# Changes to a nanobody against a Flavobacterium nuclear transport factor 2 family protein

The target was a nuclear transport factor 2 family protein from Flavobacterium, possibly a single domain of it.

Target sequence: MQKTITFLILFFFNFGFCQTEKEIKNTLEKLSKEYLTEMYMNRKYEKGSDMWDNTMLIEIQSFYNKTGQGNLSGSVLIDKIKVDVNKYFNQLTSFKVDKILSSEIEYWDEKTICHVFIQYSESLKHKSETIKTMLTFIPSKDKKTWTIQDWKIKDILDKVNRNLY

Starting nanobody, numbered sequentially along the chain: QVQLQESGGGLVQPGGSLRLSCAASGLTSSYNNMSWYRQAPGKERELVATTRSGPGMIQYADSVKGRFTISRDNAKNTVSLQMNSLKPEDTAVYYCNLRIFEDGESKNYWGQGTQVTVSS

The predicted pose of the binder on its target:
Amino acid sequence: MQKTITFLILFFFNFGFCQTEKEIKNTLEKLSKEYLTEMYMNRKYEKGSDMWDNTMLIEIQSFYNKTGQGNLSGSVLIDKIKVDVNKYFNQLTSFKVDKILSSEIEYWDEKTICHVFIQYSESLKHKSETIKTMLTFIPSKDKKTWTIQDWKIKDILDKVNRNLY
Amino acid sequence: QVQLQESGGGLVQPGGSLRLSCAASGLTSSYNNMSWYRQAPGKERELVATTRSGPGMIQYADSVKGRFTISRDNAKNTVSLQMNSLKPEDTAVYYCNLRIFEDGESKNYWGQGTQVTVSS
């Protein structure tokens, strides 16, 4: 049972406590590996989905509405995303997080944003692909935790909607 | 083949207004930042305003807050800078910048610049 993710997700983040860029990058690079492993390798979505950024959810809500899948919100929206993501990953024969490629910090007035660039490999029907992706970490509204924009999810949902998986 | 097309510079009297526009083409990726920088003669290029795709995060240089407004049309990948209450100190070449996050890294693209001159 993977209990370490629960503990690490509870790490406090506060810009007023003088975290260095190196500390932020190290923490979020580690969290990126754990997020991808739990979400996509282990197909355990609860802790990862609790971190999803509101702007990502708004974009997916718009996608579902435009494709005739309903005007969903709240827990119903989140559950629909999990179901569809799971449909995609149920077709994979393997998934492996390969390495962190780099990370990059952006400073905005009252927010620090971190992009983590990651390479992973997945196999579908005996075909293996190596993919480069990005996770974007944004402070929660109360600035006590990190939220995640997972850029692969929208691509996955588009493929699921078109049965291209 | 990302390309940036800038427009809207010119000569204006103090207190006047101008609107700059920058359209990005060849861009099909998800996350990017579009920004305006300026460079006055003999000075280093400085950030004026920036916005990101997706959530409405916007940042302004202190010297332009309240006078300049950046806006973005994500469907057209176009950023605009409405410049009001212009001062002689705003005289500079204004550059559009596009920062793209793809292929495991970030990349910057620059426009050729447009001159803004504020004088009597």

All structures and binding outcomes described here were computed predictions, and none was measured.

## Candidate 1: S106K

Taken alone, the S106K variant was predicted to bind less tightly than the starting design. Ser106, in the binder's CDR3, had hydrogen-bonded to target Glu104. Lysine might seem a natural partner for glutamate, but the variant could not be placed reliably, suggesting that the short hydroxyl side chain fitted better. The starting design remained the current lead.

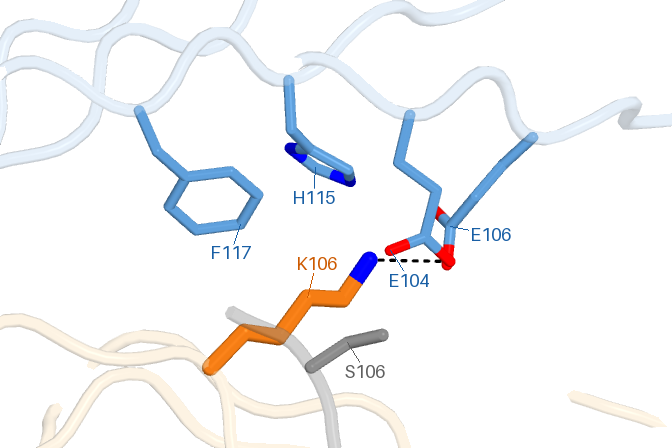
S106K beside target Glu104, Glu106, His115 and Phe117, with the old side chain gray, the new one orange and target residues blue. The close-ups each come from a single predicted structure, whose polar contacts are dashed; the text counts only contacts that most of the models share.

## Candidate 2: S30R/M57R

Relative to the current lead, S30R/M57R was expected to impair binding and was dropped. Ser30 in CDR1 had only grazed target Trp151, whereas Met57 in CDR2 had lain against target Trp108, Lys111 and Ile113. No dependable pose emerged. Arginine would plausibly suit that largely nonpolar patch poorly, especially beside a lysine, but the two changes were not separated.

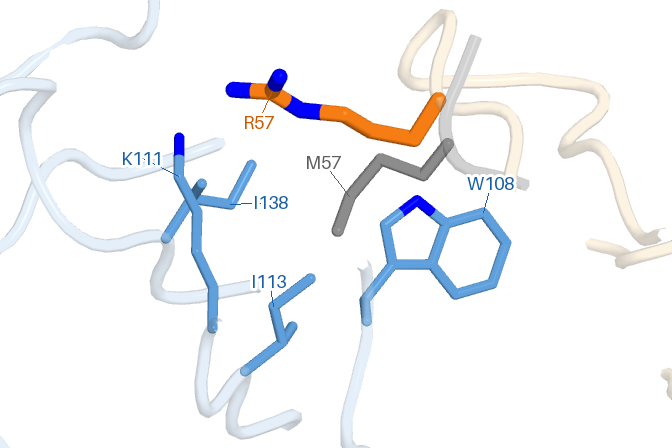
M57R with target Trp108, Lys111, Ile113 and Ile138.

## Candidate 3: G104I

Modeling suggested that, upon G104I, the binder gained affinity, and this became the current lead. Gly104 in CDR3 had merely skimmed target Leu101, Ser102, Phe117 and Lys132. Isoleucine packed against Leu101 and Lys132, while its backbone hydrogen-bonded to Ser102. Nearby, binder Phe101 gained contact with target Glu106, and binder Ser106 added a backbone hydrogen bond to target Glu104. The new side chain probably covered exposed nonpolar surface and steadied the loop against the target strand.

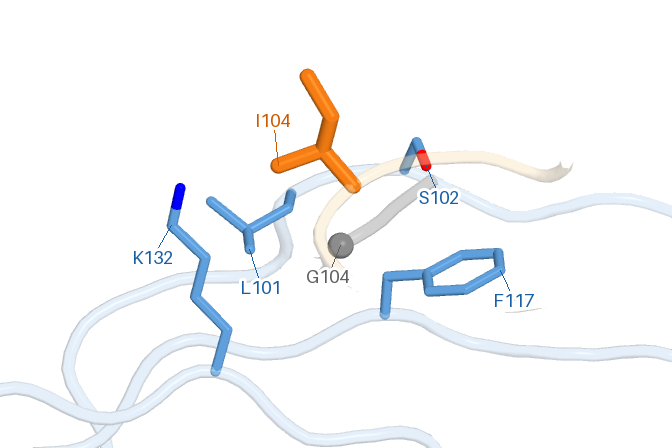
G104I with target Leu101, Ser102, Phe117 and Lys132.

## Candidate 4: I104F/E105Y

The I104F/E105Y variant was predicted to bind far less tightly than the current lead. Phenylalanine kept isoleucine's contacts with target Leu101, Lys132 and Ser102. Tyrosine removed the like-charge pairing of binder Glu105 with target Glu104 but made only glancing contacts. Farther away, binder Gln59 lost its hydrogen bond to the backbone of target Asp109. These differences hardly explained so large a loss, though adjacent aromatic rings may have strained the loop.

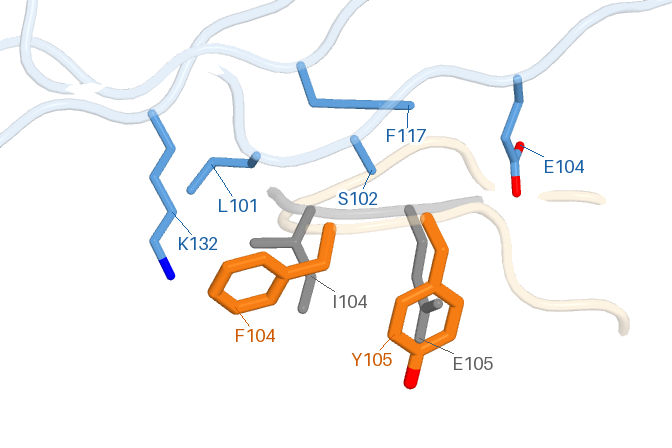
I104F/E105Y with target Leu101, Ser102, Glu104, Phe117 and Lys132.

## Candidate 5: F101L

F101L was expected to be strongly detrimental to binding relative to the current lead. Phe101 in CDR3 had rested on target Glu106, His115, Phe117 and Met134, and with leucine the binder found no convincing position. Hydrophobicity alone seemed insufficient here: a broad, flat ring probably spanned these neighboring strands in a way that a smaller, branched side chain could not.

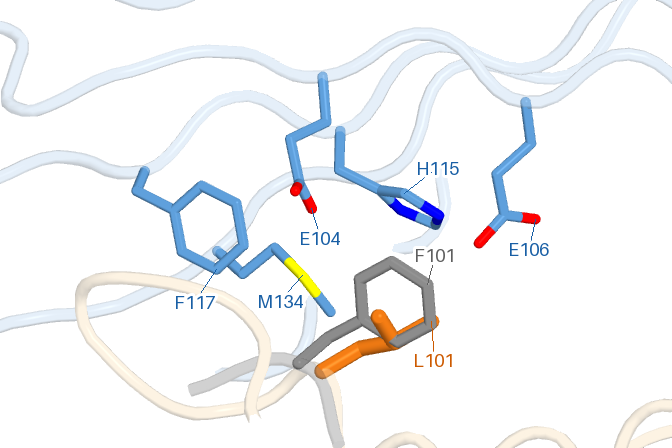
F101L with target Glu104, Glu106, His115, Phe117 and Met134.

## Candidate 6: E105N/S106W

Modeling suggested that, upon E105N/S106W, the binder lost much of its affinity. Asn105 made no lasting target contact, and Trp106 exchanged serine's hydrogen bonds to target Glu104 for packing on target His115, Phe117 and Met134. The pose shifted. Binder Arg99 gained a salt bridge to target Glu106, but binder Tyr31 lost its hydrogen bond to that residue, and binder Gln59 and Lys65 lost their polar links to target Asp109. Tryptophan may have competed for the surface under binder Phe101, although its effect was not isolated.

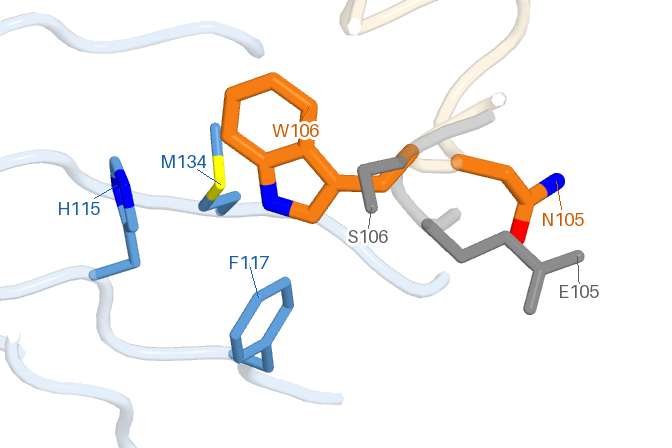
E105N/S106W with target His115, Phe117 and Met134, the old binder laid onto the new pose.

## Candidate 7: D103G

Taken alone, D103G was predicted to leave the nanobody far more weakly bound than the current lead. Asp103 in CDR3 had only brushed target Leu101, Phe117 and Lys132, yet the glycine variant had no well-defined pose. Direct contacts did not account for this. Aspartate may have supported the turn of the loop, or glycine may have made it too flexible.

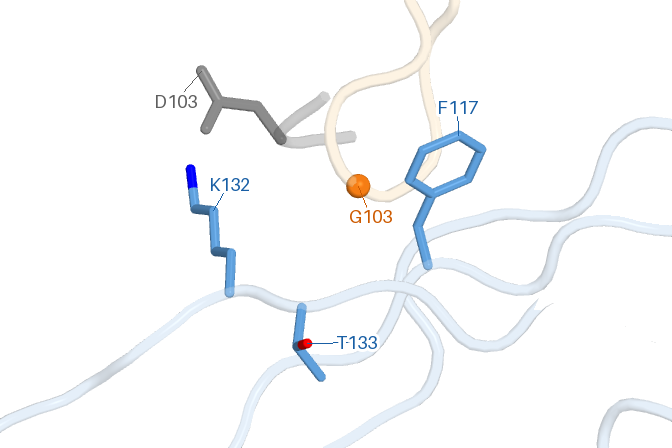
D103G laid onto the earlier design's pose, with target Phe117, Lys132 and Thr133.

## Candidate 8: F101A

Relative to the current lead, F101A was expected to damage binding severely. Alanine removed the ring that had covered target Glu106, His115, Phe117 and Met134, and the binder's placement became uncertain. Together with the leucine result, this pointed to binder Phe101 as an anchor that smaller aliphatic residues could not replace.

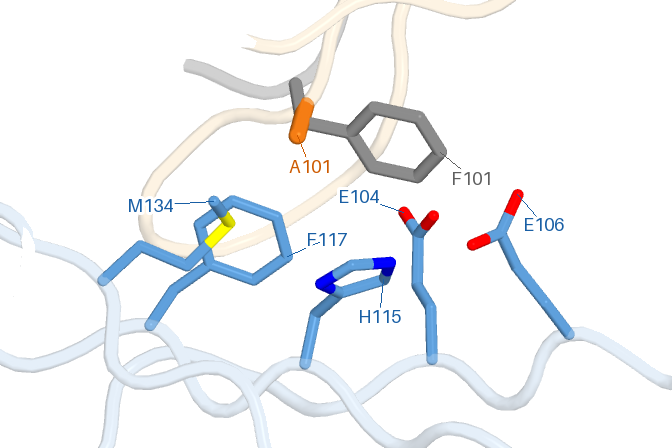
F101A laid onto the earlier design's pose, with target Glu104, Glu106, His115, Phe117 and Met134.

## Candidate 9: N33L

Modeling suggested a large loss of affinity upon N33L. Asn33 in CDR1 had hydrogen-bonded to target Glu106, whereas leucine found no stable partner. The binder moved, separating its Arg52 from target Trp108 and its Ile104 from target Lys132. Leucine is close to asparagine in size but cannot donate a side-chain hydrogen bond, so the amide probably helped hold the wider interface in register.

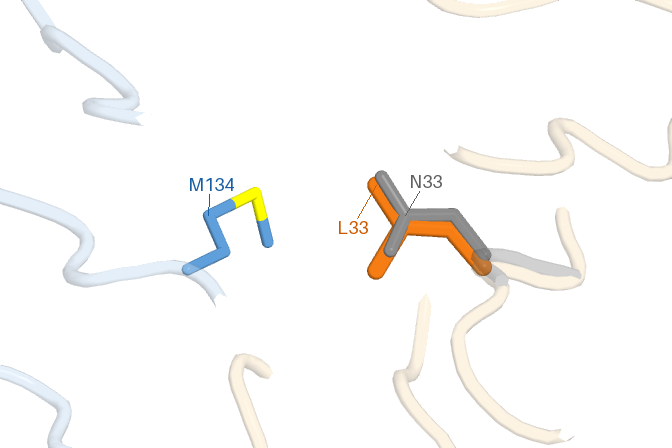
N33L with target Met134, the old binder laid onto the new pose.

## Candidate 10: I104V

On its own, I104V gave a variant predicted to bind about as tightly as the current lead. Valine preserved both the packing against target Leu101 and Lys132 and the backbone hydrogen bond to target Ser102. A β-branched hydrophobic residue appeared sufficient, with the extra carbon adding little. The current lead kept isoleucine.

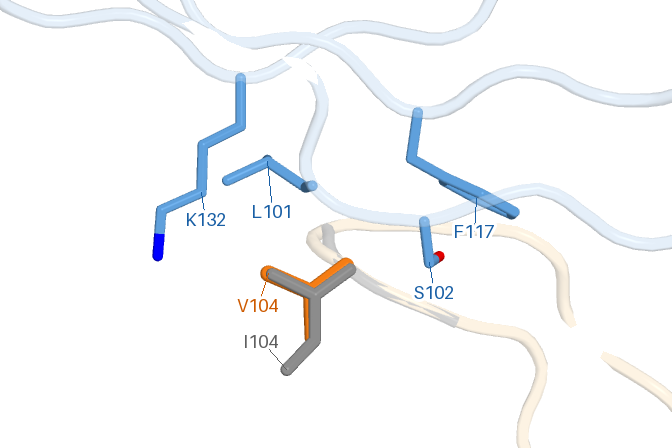
I104V with target Leu101, Ser102, Phe117 and Lys132.

## Candidate 11: I104T/E105V

I104T/E105V was expected to weaken binding relative to the current lead. Threonine held on to target Leu101 and Ser102 but no longer packed against Lys132. Valine removed the negative charge near target Glu104 while scarcely reaching the surface, and the salt bridge from binder Lys65 to target Asp109 disappeared. Since threonine resembles the tolerated Val104 in shape, its polarity was a plausible cause, but E105V could also have contributed.

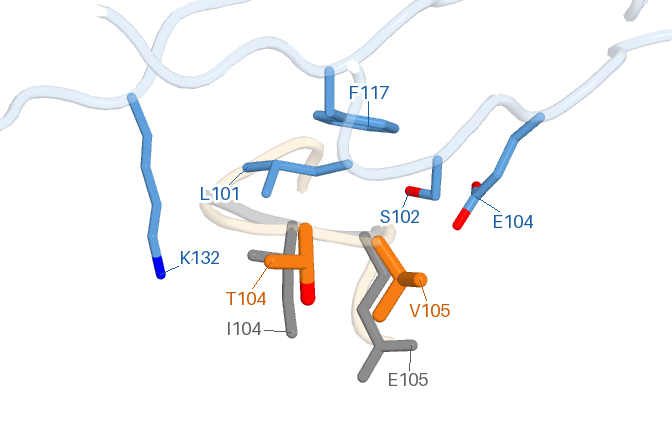
I104T/E105V with target Leu101, Ser102, Glu104, Phe117 and Lys132.

## Candidate 12: Y31N/E105G

Modeling suggested that, upon Y31N/E105G, the binder roughly retained its affinity, so the current lead stood. Tyr31 in CDR1 had hydrogen-bonded to target Glu106 and packed against target His115, Met134 and Trp151. Asparagine kept only the Met134 and Trp151 contacts, while binder Arg52 formed a salt bridge to Glu106.

Gly105 removed the like charge beside target Glu104. However, binder Phe101 lost contact with target Phe117, binder Ile104 lost its backbone bond to target Ser102, and binder Lys65 parted from target Asp109. Gains and losses may have canceled.

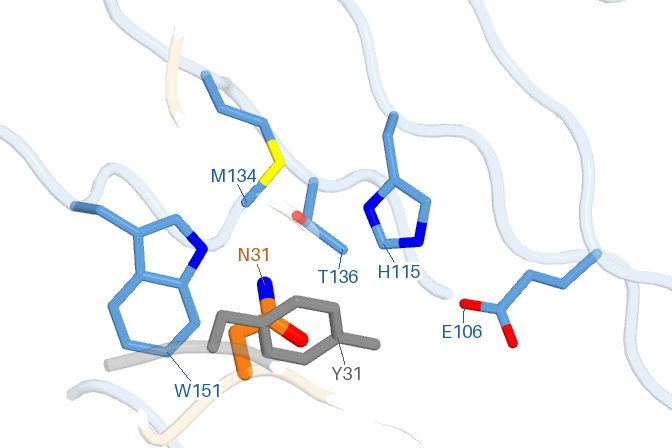
The Y31N change of this pair, with target Glu106, His115, Met134, Thr136 and Trp151.

## Candidate 13: Y31N

Taken alone, the Y31N variant was predicted to bind more tightly than the current lead, and replaced it. Asn31 packed against target Met134 and Trp151 and hydrogen-bonded to target Thr136. Tyrosine's bond to target Glu106 again gave way to a salt bridge from binder Arg52, perhaps because the smaller residue left room. Binder Lys65 lost its bridge to target Asp109, which therefore seemed dispensable.

This time the CDR3 contacts survived. By comparison, E105G had apparently offset the benefit in the previous candidate, possibly by loosening that loop.

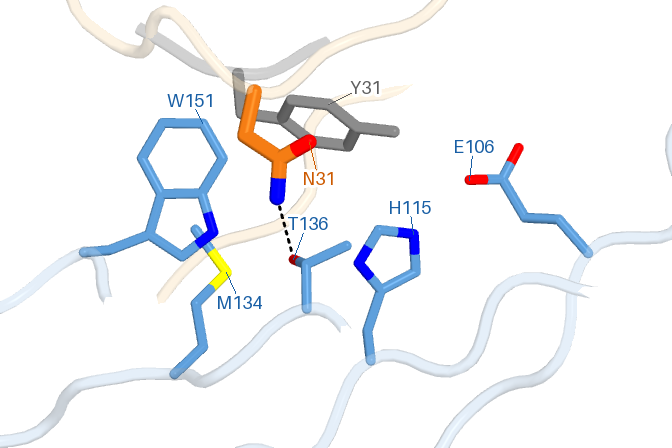
Y31N with target Glu106, His115, Met134, Thr136 and Trp151.

## Candidate 14: S30R/G54S

Relative to the current lead, S30R/G54S was expected to benefit binding, and both changes were carried forward. Binder Ser30 had by now been hydrogen-bonding to target Lys154. Arginine instead lay against target Trp151 and Lys154, despite the neighboring positive charge. In CDR2, Gly54 had hardly reached target Thr55, whereas serine hydrogen-bonded to target Gln149. Binder Arg52 also gained a hydrogen bond to target His115, and binder Pro55 settled onto target Ile113 and Ile138.

Better seating of CDR2, the arginine's packing or both could have produced the gain. That Arg30 was accommodated here made M57R the likelier problem in candidate 2, although the background differed.

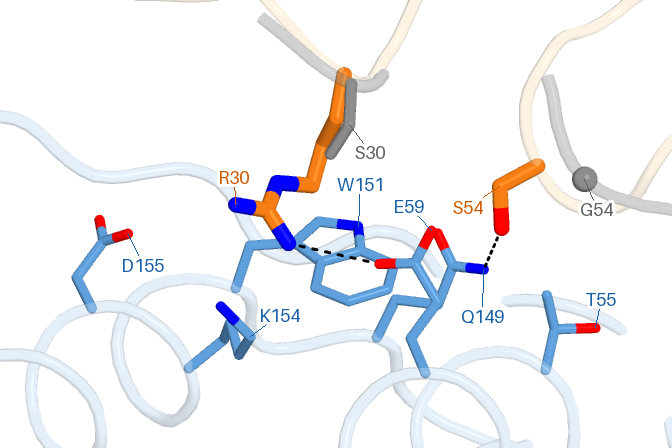
S30R/G54S with target Thr55, Glu59, Gln149, Trp151, Lys154 and Asp155.

## Candidate 15: N31Y

Modeling suggested that, upon N31Y, the binder lost affinity, so asparagine stayed. Asn31 had contacted target Met134 and hydrogen-bonded to target Thr136. The restored tyrosine did not recover its old bond to target Glu106, instead packing on target Trp151 and bonding to target Lys154. Binder Arg30 lost its contact with Trp151, and binder Pro55 left target Ile113. The ring may have competed with Arg30 for the same surface.

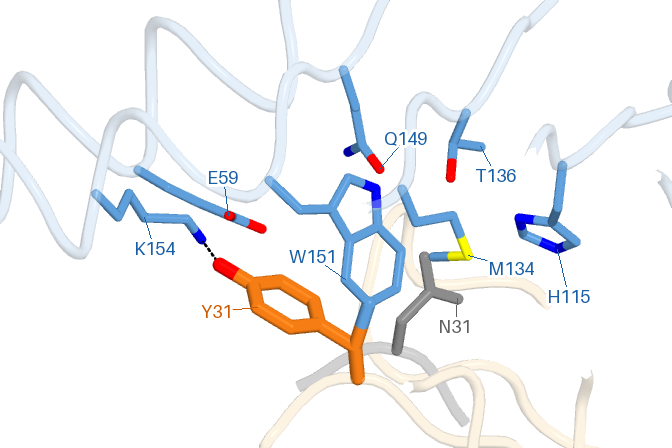
N31Y with target His115, Met134, Thr136, Trp151 and Lys154 among the residues drawn.

## The final design and what this target wants

The best design was candidate 14, carrying S30R/Y31N/G54S/G104I. It was predicted to bind far better than the starting nanobody, with a confidently modeled interface.

Final sequence: QVQLQESGGGLVQPGGSLRLSCAASGLTSRNNNMSWYRQAPGKERELVATTRSSPGMIQYADSVKGRFTISRDNAKNTVSLQMNSLKPEDTAVYYCNLRIFEDIESKNYWGQGTQVTVSS

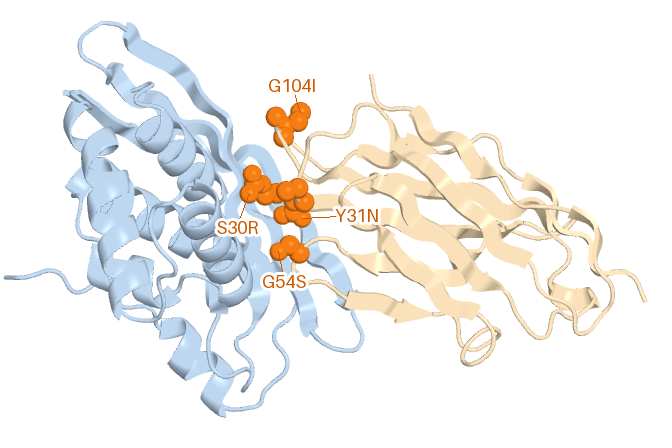
The whole final complex, with the target pale blue, the binder pale orange and side chains that differ from the start as orange spheres.

In CDR3, the predictions favored an aromatic Phe101 over target His115 and Met134, and isoleucine or valine at 104 against target Leu101 and Lys132. They also favored well-placed polar partners for the target's acidic strand: binder Arg99 and Ser106 for Glu104, and binder Asn33 and Arg52 for Glu106. A compact amide at binder position 31 suited target Thr136, and Arg30 with Ser54 was favored as a pair. Binder Thr50, Pro55, Met57 and Gln59 covered the patch around target Trp108 and Ile113.

The predictions argued against shrinking binder Phe101, making position 33 nonpolar, or putting long or bulky residues at 106. Glycine at 103 was also disfavored, as were paired aromatics at 104 and 105 and, less certainly, arginine at 57. No candidate that replaced binder Glu105 improved predicted binding, despite its like-charged neighbor on the target, though it was never changed alone.